The target is a cytoplasmic protein from Alcaligenaceae.

Target sequence: MPVYRLIIKRDGRLIGHFESTAASALDDSRDIAARLPAKDGYQLSLLVADGERRLLESTPQGIRLLASENVFVSTPEGLLGGLDRHPSPQ

Starting nanobody, numbered sequentially like the target: EVQLQASGGGLVQAGGSLRLSCAASRSLSSFIYMGWYRQAPGKQRELVASIIDSGSTNYPDSVKGRFAISRDNAENTVYLQMNSLKPEDTAVYYCNTFTKRAREFWGQGTQVTVSS

Computed backbone of the complex, before any changes:
């Protein structure tokens, strides 16, 4: 599953982030965004990680993984913010 | 590599309807997002509909209630039903996708012209 990270700022100040690999992560991010509107000073950015950066070491037993971290990229504009939400679909 | 083929545009009178199709070269299950955008001459491209993998949809106020996005997973196709069309809906319409591999792909545009 992709890793989603929703960056939350208000009036230019970083508040924090929401991060998830859950199956509902994208829907949850959109729901959070709907509750934190731009008119109240919120700026939200959705990132997604598809790849990892890995540090490797060559040893007598072969290649050893030293570290792995996600490489986050920006998502298309329409995936998260700026849209009016429909009433919950049924 | 994903290829998207948008079709269904044309000339229609105000108040009329059109349905656009976006056929994908892969299963729709490989996408987290599919969207429809439009661009009129001299204007910036704008989103008019989106659907995510859960089936959740979004629309801007300018088309809400008139446009509906849907998908057919068996046909690997996403649709945009456009009702109550207005001259200001005249634009080239593009579909796009964002895959689970965090890659974005765009289709060719299809022209929609709404005459008064």
């Amino acid at each position: 599953m992709p890793v989603y990270r929703l960056i939350i700022k208000r009036d230019g100040r970083l508040i924090g982030h929401f991060e998830s690999t859950a199956a509902s992560a994208l829907d949850d991010s959109r729901d959070i965004a709907a509750r934190l509107p731009a008119k109240d000073g919120y700026q939200l950015s959705l990132l997604v990680a598809d790849g990892e950066r890995r540090l490797l070491e060559s040893t007598p037993q072969g290649i050893r993984l030293l570290a792995s971290e996600n490489v986050f990229v920006s998502t298309p504009e329409g995936l998260l913010g700026g849209l009016d939400r429909h009433p919950s679909p049924q | 590599e994903v290829q998207l083929q948008a079709s269904g545009g044309g000339l229609v009178q105000a108040g009329g309807s059109l349905r656009l199709s976006c056929a994908a070269s892969r299963s729709l299950s490989s996408f987290i997002y599919m969207g429809w955008y439009r661009q009129a001459p001299g204007k910036q491209r704008e989103l008019v509909a989106s659907i995510i993998d859960s089936g959740s949809t979004n629309y801007p106020d300018s088309v809400k209630g008139r446009f509906a996005i849907s998908r057919d997973n068996a046909e690997n196709t996403v649709y945009l039903q456009m009702n109550s069309l207005k001259p200001e809906d005249t634009a080239v319409y593009y579909c796009n996708t964002f895959t689970k591999r965090a890659r974005e792909f765009w289709g060719q545009g299809t022209q929609v012209t709404v005459s008064s």

All structures and changes in binding described here are computed, and none has been measured.

Round 1 makes Y33P in CDR1, where the binder's Tyr33 rests against target loop residues Gly78 and Leu79. Introduced into the binder, Y33P gives a predicted affinity that is compromised. No reliable pose emerges, perhaps because proline removes the aromatic surface and constrains the backbone. The starting design remains the parent.

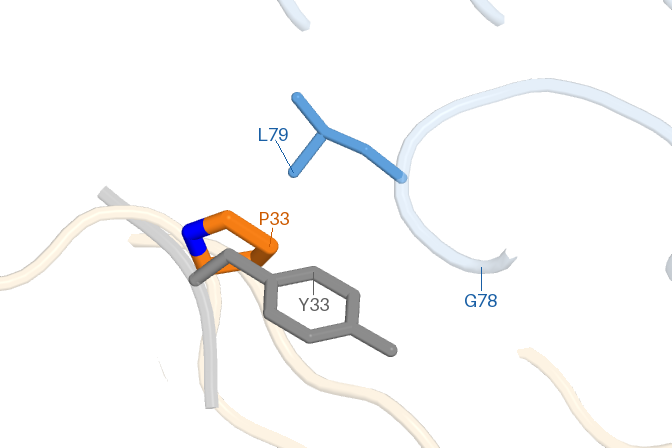
Y33P laid onto the parent's pose near Gly78 and Leu79, with the old side chain gray, the new one orange and target residues blue. These views use one predicted model apiece and draw its polar contacts as dashes; only those that persist from model to model count as bonds in the text.

Round 2 tries S50N/Y59N in CDR2. Ser50 only grazes the target's Gly78, and Tyr59 its Leu83 and Asp84. Per the model, the pair probably enhances recognition of the target. Asn50 hydrogen-bonds to the target's Arg30 and Gly78 backbone, while Asn59 makes no lasting contact. The binder's Ser56 gains a hydrogen bond to target Asp27, though its Leu47 and Asn58 leave Leu83. The longer reach of the Asn50 amide may help, but neither substitution is tested alone. Both carry forward.

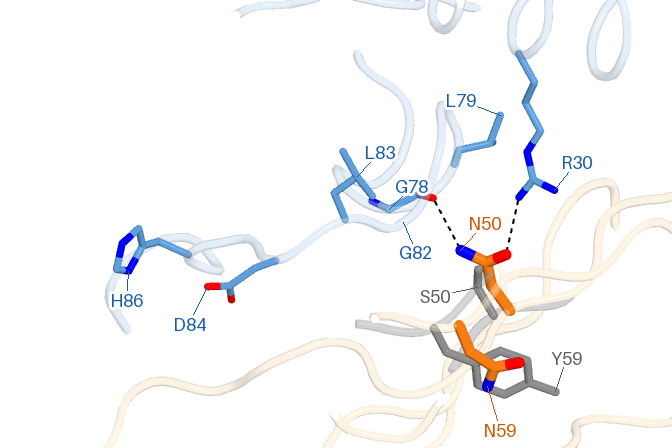
S50N/Y59N with the target's Arg30, Gly78, Leu83 and Asp84.

Round 3 makes N50T/N58D, replacing that hydrogen-bonding Asn50 and a CDR2 asparagine lying against target Gly81. The predicted binding outlook is likely neutral. Thr50 merely touches Gly78, whereas Asp58 bonds to the target's Gly82 backbone and meets Leu83. A loss at one position may offset a gain at the other. The parent stays.

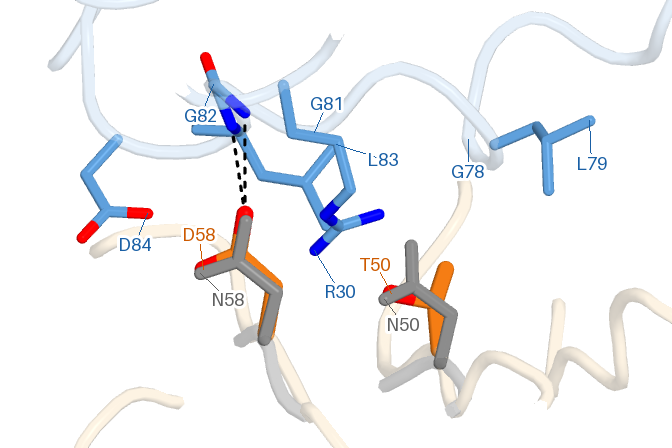
N50T/N58D with the target's Arg30, Gly78 and Gly81 to Leu83.

Round 4 tests Y33F, removing the hydroxyl from a ring that now contacts target Pro76 and Leu79. In comparison to the parent, the binder carrying Y33F shows essentially no change in predicted affinity. Phe33 covers Gly78 and Leu79. The binder's Leu47, Asn58 and Pro60 pick up target Leu83, while Asn50 loses its bond to Gly78. The ring appears sufficient in this pose, but the parent keeps its tyrosine.

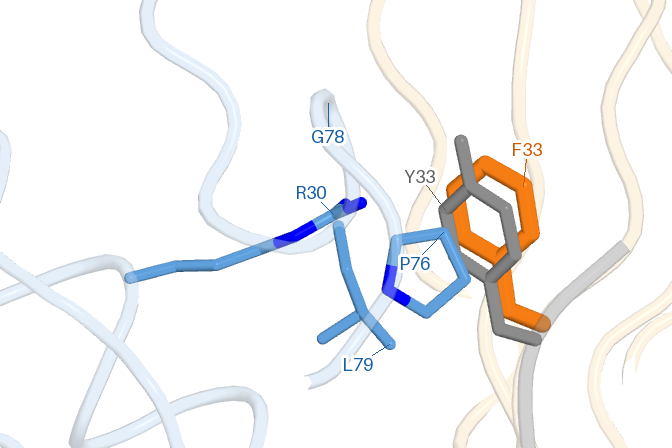
Y33F with the target's Pro76, Gly78 and Leu79.

Round 5 combines N50S/S54V in CDR2. Asn50 bonds to target Arg30 and Gly78, and Ser54 to Asp27 on the target's helix. Together they give a predicted affinity that is severely compromised, and the binder cannot be placed with confidence. Valine cannot replace serine's hydrogen bond to a carboxylate, and reverting position 50 may add to the cost. Both are dropped.

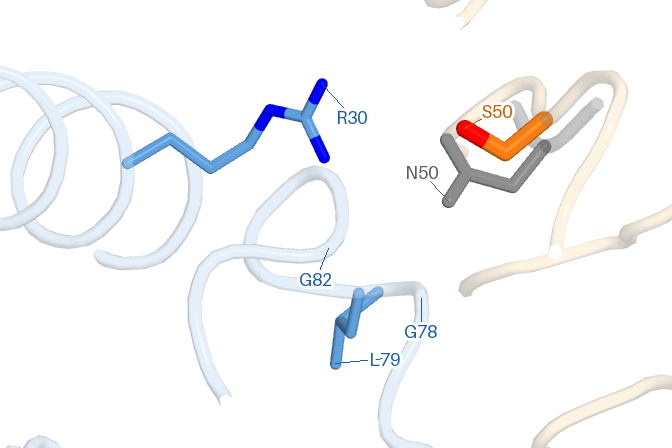
N50S with the target's Arg30, Gly78, Leu79 and Gly82.

Round 6 pairs Y33P/S54N, changing the ring against target Pro76 and Leu79 and the serine bonded to Asp27. Per the model, this probably impairs recognition greatly. Again there is no dependable pose. Proline was already unfavorable alone, so the result says little about Asn54. The parent is unchanged.

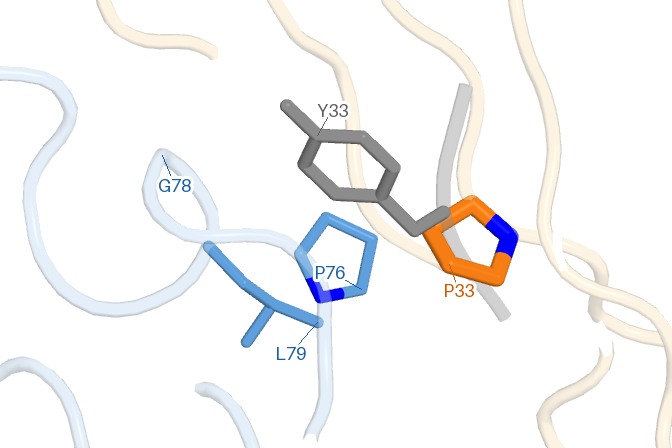
Y33P laid onto the parent's pose near the target's Pro76, Gly78 and Leu79.

Round 7 makes I32A/N58E. Ile32 in CDR1 leans on the target's strand residue Tyr4, and Asn58 on Gly81. The predicted outlook for binding is strongly positive. The pose shifts, leaving Ala32 only brushing target Tyr4, Leu26 and Leu79. Glu58 lies against Gly81 and Leu83 and hydrogen-bonds to the Gly82 backbone. The binder's framework joins in, with Leu47 and Pro60 against Leu83 and the Asp61 backbone bonded to target Asp84. A smaller residue 32 may let the binder settle while glutamate reaches the glycine-rich loop, though their shares cannot be separated. This becomes the parent.

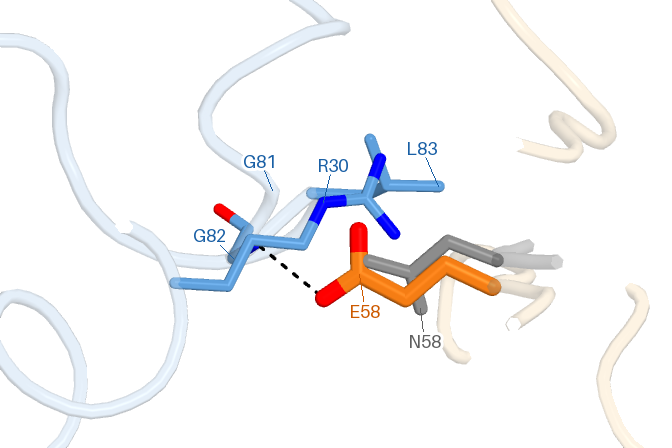
N58E with the target's Arg30, Gly81, Gly82 and Leu83.

Round 8 tries A32F/N59I. Ala32 sits lightly by target Tyr4, Leu26 and Leu79, and Asn59 by Leu83 and Asp84. Compared with the parent, this binder shows a large predicted loss of affinity. No credible pose is found. Phenylalanine may crowd the space that alanine leaves, but Ile59 could also be responsible. Neither is kept.

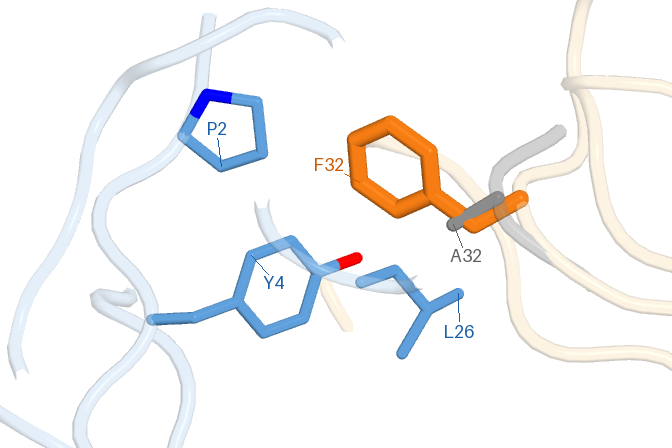
A32F with the target's Pro2, Tyr4 and Leu26.

Round 9 tests E58F, replacing the glutamate that touches target Gly81 and Leu83 and bonds to Gly82. Introduced alone, it gives a modelled affinity that is badly compromised. Phe58 lies on Gly81 and Gly82 without the hydrogen bond, and the framework contacts with Leu83 and Asp84 disappear. This exposed backbone seems to need a polar partner, which a phenyl ring cannot supply. Glu58 stays.

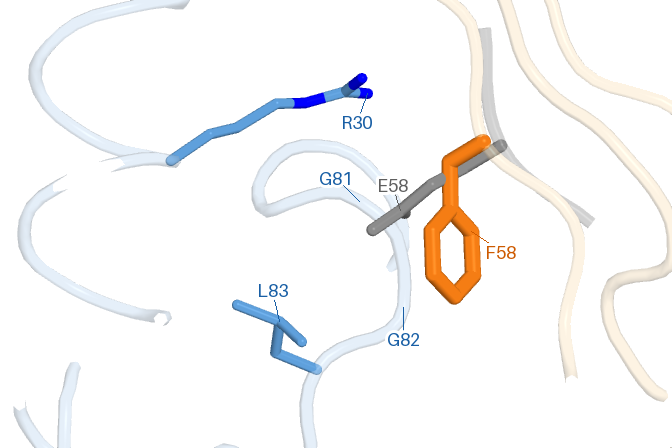
E58F with the target's Arg30, Gly81, Gly82 and Leu83.

Round 10 makes E104Q in CDR3, at a residue that hardly reaches target Pro76. Per the model, E104Q probably enhances recognition. Gln104 is just as peripheral, but the pose moves. The binder's Tyr33 gains contact with Pro76 and Glu77 and bonds to the Glu77 backbone, while Asn50 loses its hydrogen bonds and Ile52 leaves target Leu26. Removing a negative charge may ease the approach to the loop bearing Glu77, although the contacts at 104 do not explain the gain. This is the new parent.

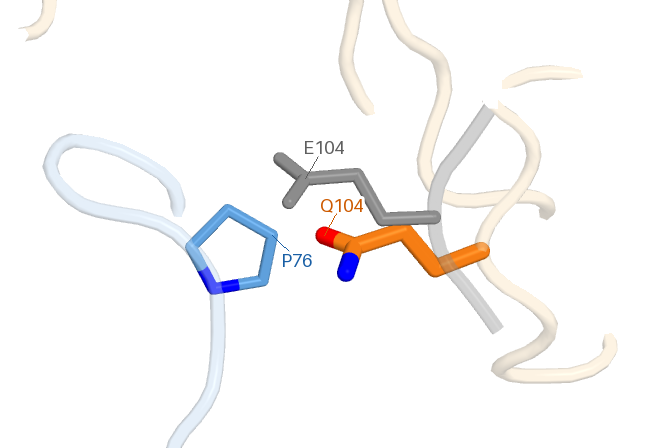
E104Q with the target's Pro76.

Round 11 tries D53Y in CDR2. Asp53 forms a salt bridge with target Arg30 while sitting near the like-charged Asp27. The computed binding outlook is strongly negative. Tyr53 finds no steady partner, and the pose shifts. The binder's Asn50 regains Arg30 and Ile52 meets Leu26 and Asp27, but Tyr33 loses Pro76 and Glu77. The salt bridge probably outweighs the nearby repulsion, and Asp53 is retained.

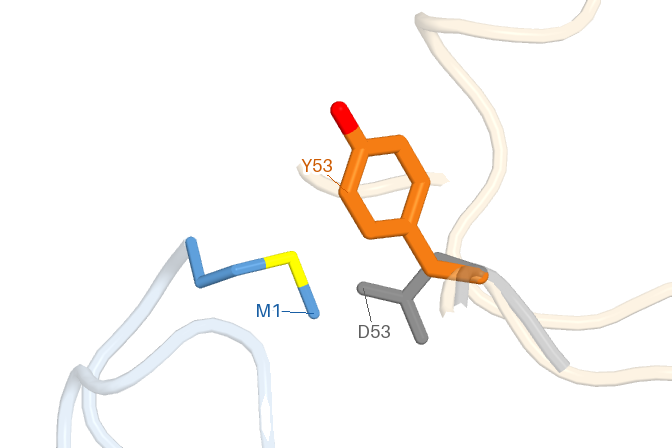
D53Y, with the parent laid onto the new pose and the target's Met1 drawn.

Round 12 combines N50K/D53S. Asn50 now only skims target Glu77, Gly78 and Leu83, while Asp53 pairs with Arg30. Relative to the parent, the variant shows a steep loss of predicted affinity. It has no trustworthy pose. Removing an acid and adding a base near Arg30 plausibly turns attraction into repulsion. The pair is discarded.

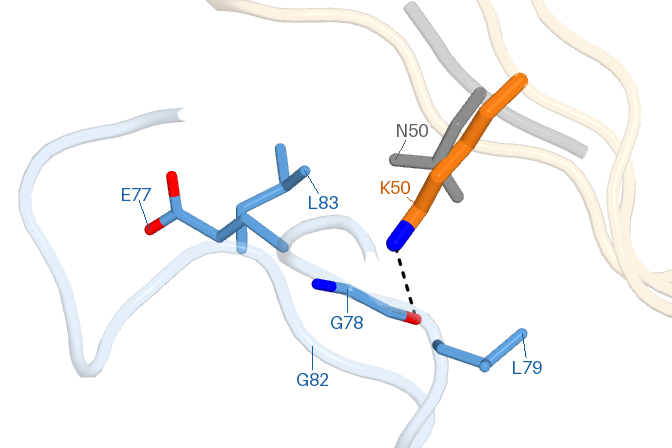
N50K with the target's Glu77, Gly78, Leu79, Gly82 and Leu83.

Round 13 tests I52W, at the CDR2 isoleucine resting on target Arg30. The substitution gives a predicted affinity that is heavily compromised. The model cannot settle on a pose, suggesting that an indole is too bulky between the target's helix and loop. Ile52 stays.

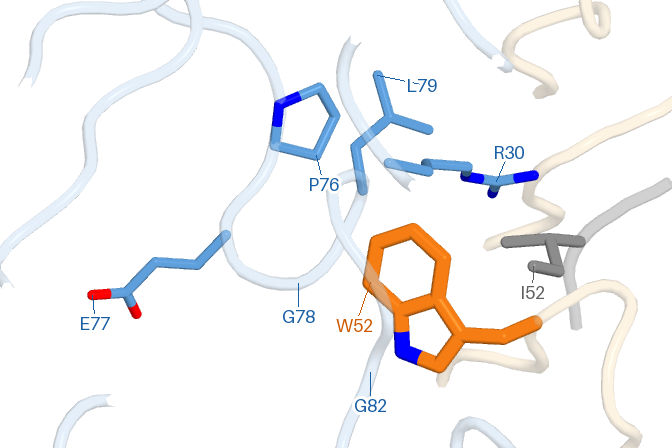
I52W with the target's Arg30, Pro76 to Leu79 and Gly82.

Round 14 makes A32I/E58K. Ala32 lightly touches target Leu26, Arg30 and Leu79, and Glu58 bonds to Gly82 and lies against it and Leu83. Per the model, the pair probably impairs recognition severely. Ile32 meets Leu79, Lys58 keeps only Leu83, and the binder's Phe98 loses target Tyr4. Lysine cannot accept a hydrogen bond as glutamate does, and the restored bulk at 32 may also matter. The parent stands.

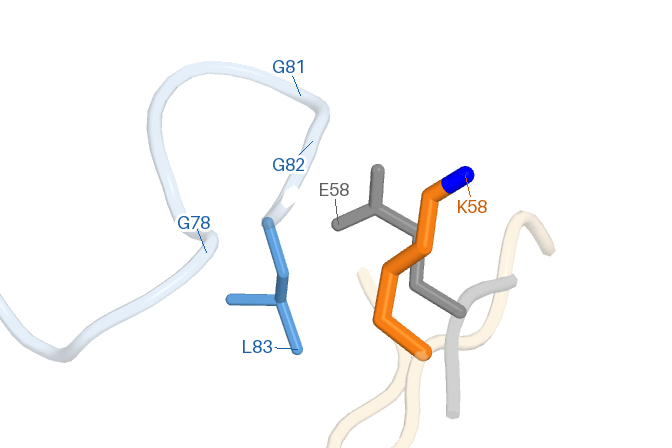
E58K with the target's Gly78, Gly81, Gly82 and Leu83.

Round 15 tries I52T/K100V. Ile52 contacts target Arg30, while Lys100 in CDR3 scarcely reaches Pro2. The predicted outlook is strongly negative. Thr52 only grazes Arg30, Gly78 and Leu79, and Val100 remains marginal. The binder's Phe98 trades target Tyr4 for Thr75 and Ala102 gains Val48, but Tyr33 and Leu47 lose contact with Glu77. Threonine may be too small and polar to cover the arginine's aliphatic stem, though losing Lys100 could contribute. Neither carries forward.

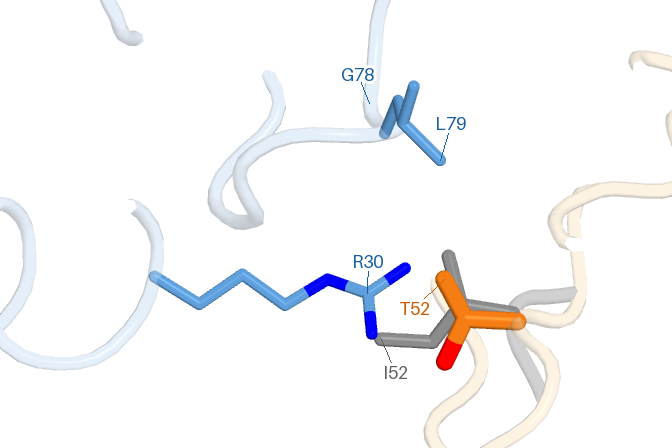
I52T with the target's Arg30, Gly78 and Leu79.

Round 16 makes F98G in CDR3, where Phe98 nestles among target Tyr4, Val48, Pro76 and Leu79. Against the parent, this binder shows a large loss of modelled affinity. Gly98 holds no stable contact, and the pose changes. The binder's Tyr37, Leu47 and Asn50 gain contacts with target Glu77, Gly78 and Arg30 respectively, but Tyr33 loses Glu77 and Gly78. The ring most likely anchors this hydrophobic patch, so Phe98 is kept.

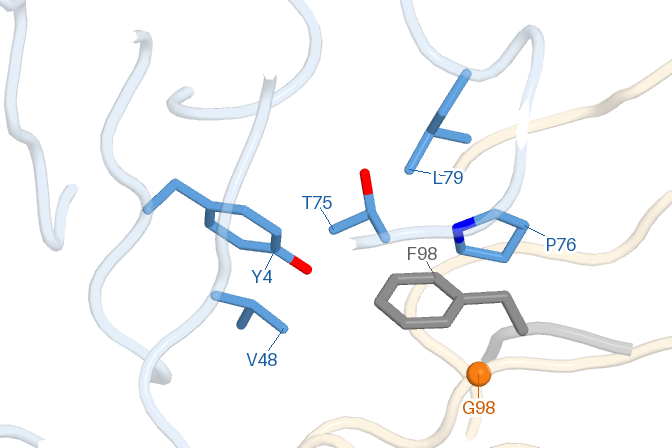
F98G with the target's Tyr4, Val48, Thr75, Pro76 and Leu79.

The best design is the round 10 parent, carrying I32A/S50N/N58E/Y59N/E104Q. It is predicted to bind far better than the start, with moderate confidence in its interface.

Final sequence: EVQLQASGGGLVQAGGSLRLSCAASRSLSSFAYMGWYRQAPGKQRELVANIIDSGSTENPDSVKGRFAISRDNAENTVYLQMNSLKPEDTAVYYCNTFTKRARQFWGQGTQVTVSS

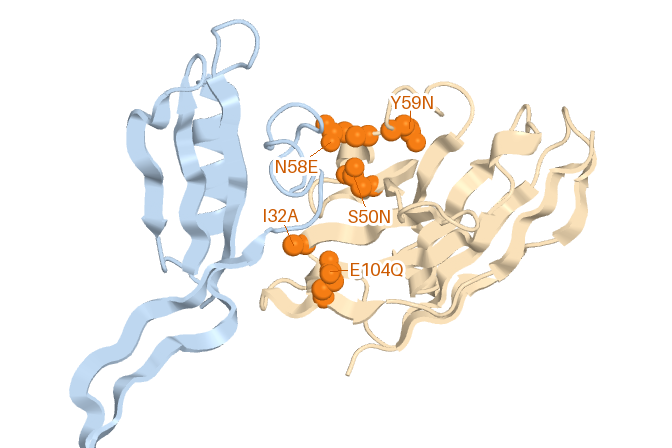
The final complex, with the target pale blue, the binder pale orange and side chains that differ from the start as orange spheres.

The predictions favor a binder that grips the target's loop from Pro76 to Leu83 and the neighboring Arg30. They favor aromatic rings at binder positions 98 and 33, with Phe98 in the patch around Tyr4, Val48, Pro76 and Leu79, and Tyr33 along Pro76 to Leu79. Phenylalanine serves equally at 33, but was tried only before the hydrogen bond to Glu77 appeared. Facing Arg30, they favor a medium-sized aliphatic residue at 52 and an acid at 53. Position 58 suits a hydrogen-bond acceptor such as glutamate for the Gly82 backbone, with the binder's Leu47 and Pro60 against Leu83. Neutral glutamine is preferred to glutamate at 104, while Ala32, Asn50 and Asn59 have support only from paired substitutions.

The predictions argue against proline at 33, tryptophan at 52, tyrosine at 53, phenylalanine at 58 and glycine at 98. On the weaker evidence of pairs, they also discourage bulk at 32, lysine at 50 or 58, threonine at 52 and valine at 54.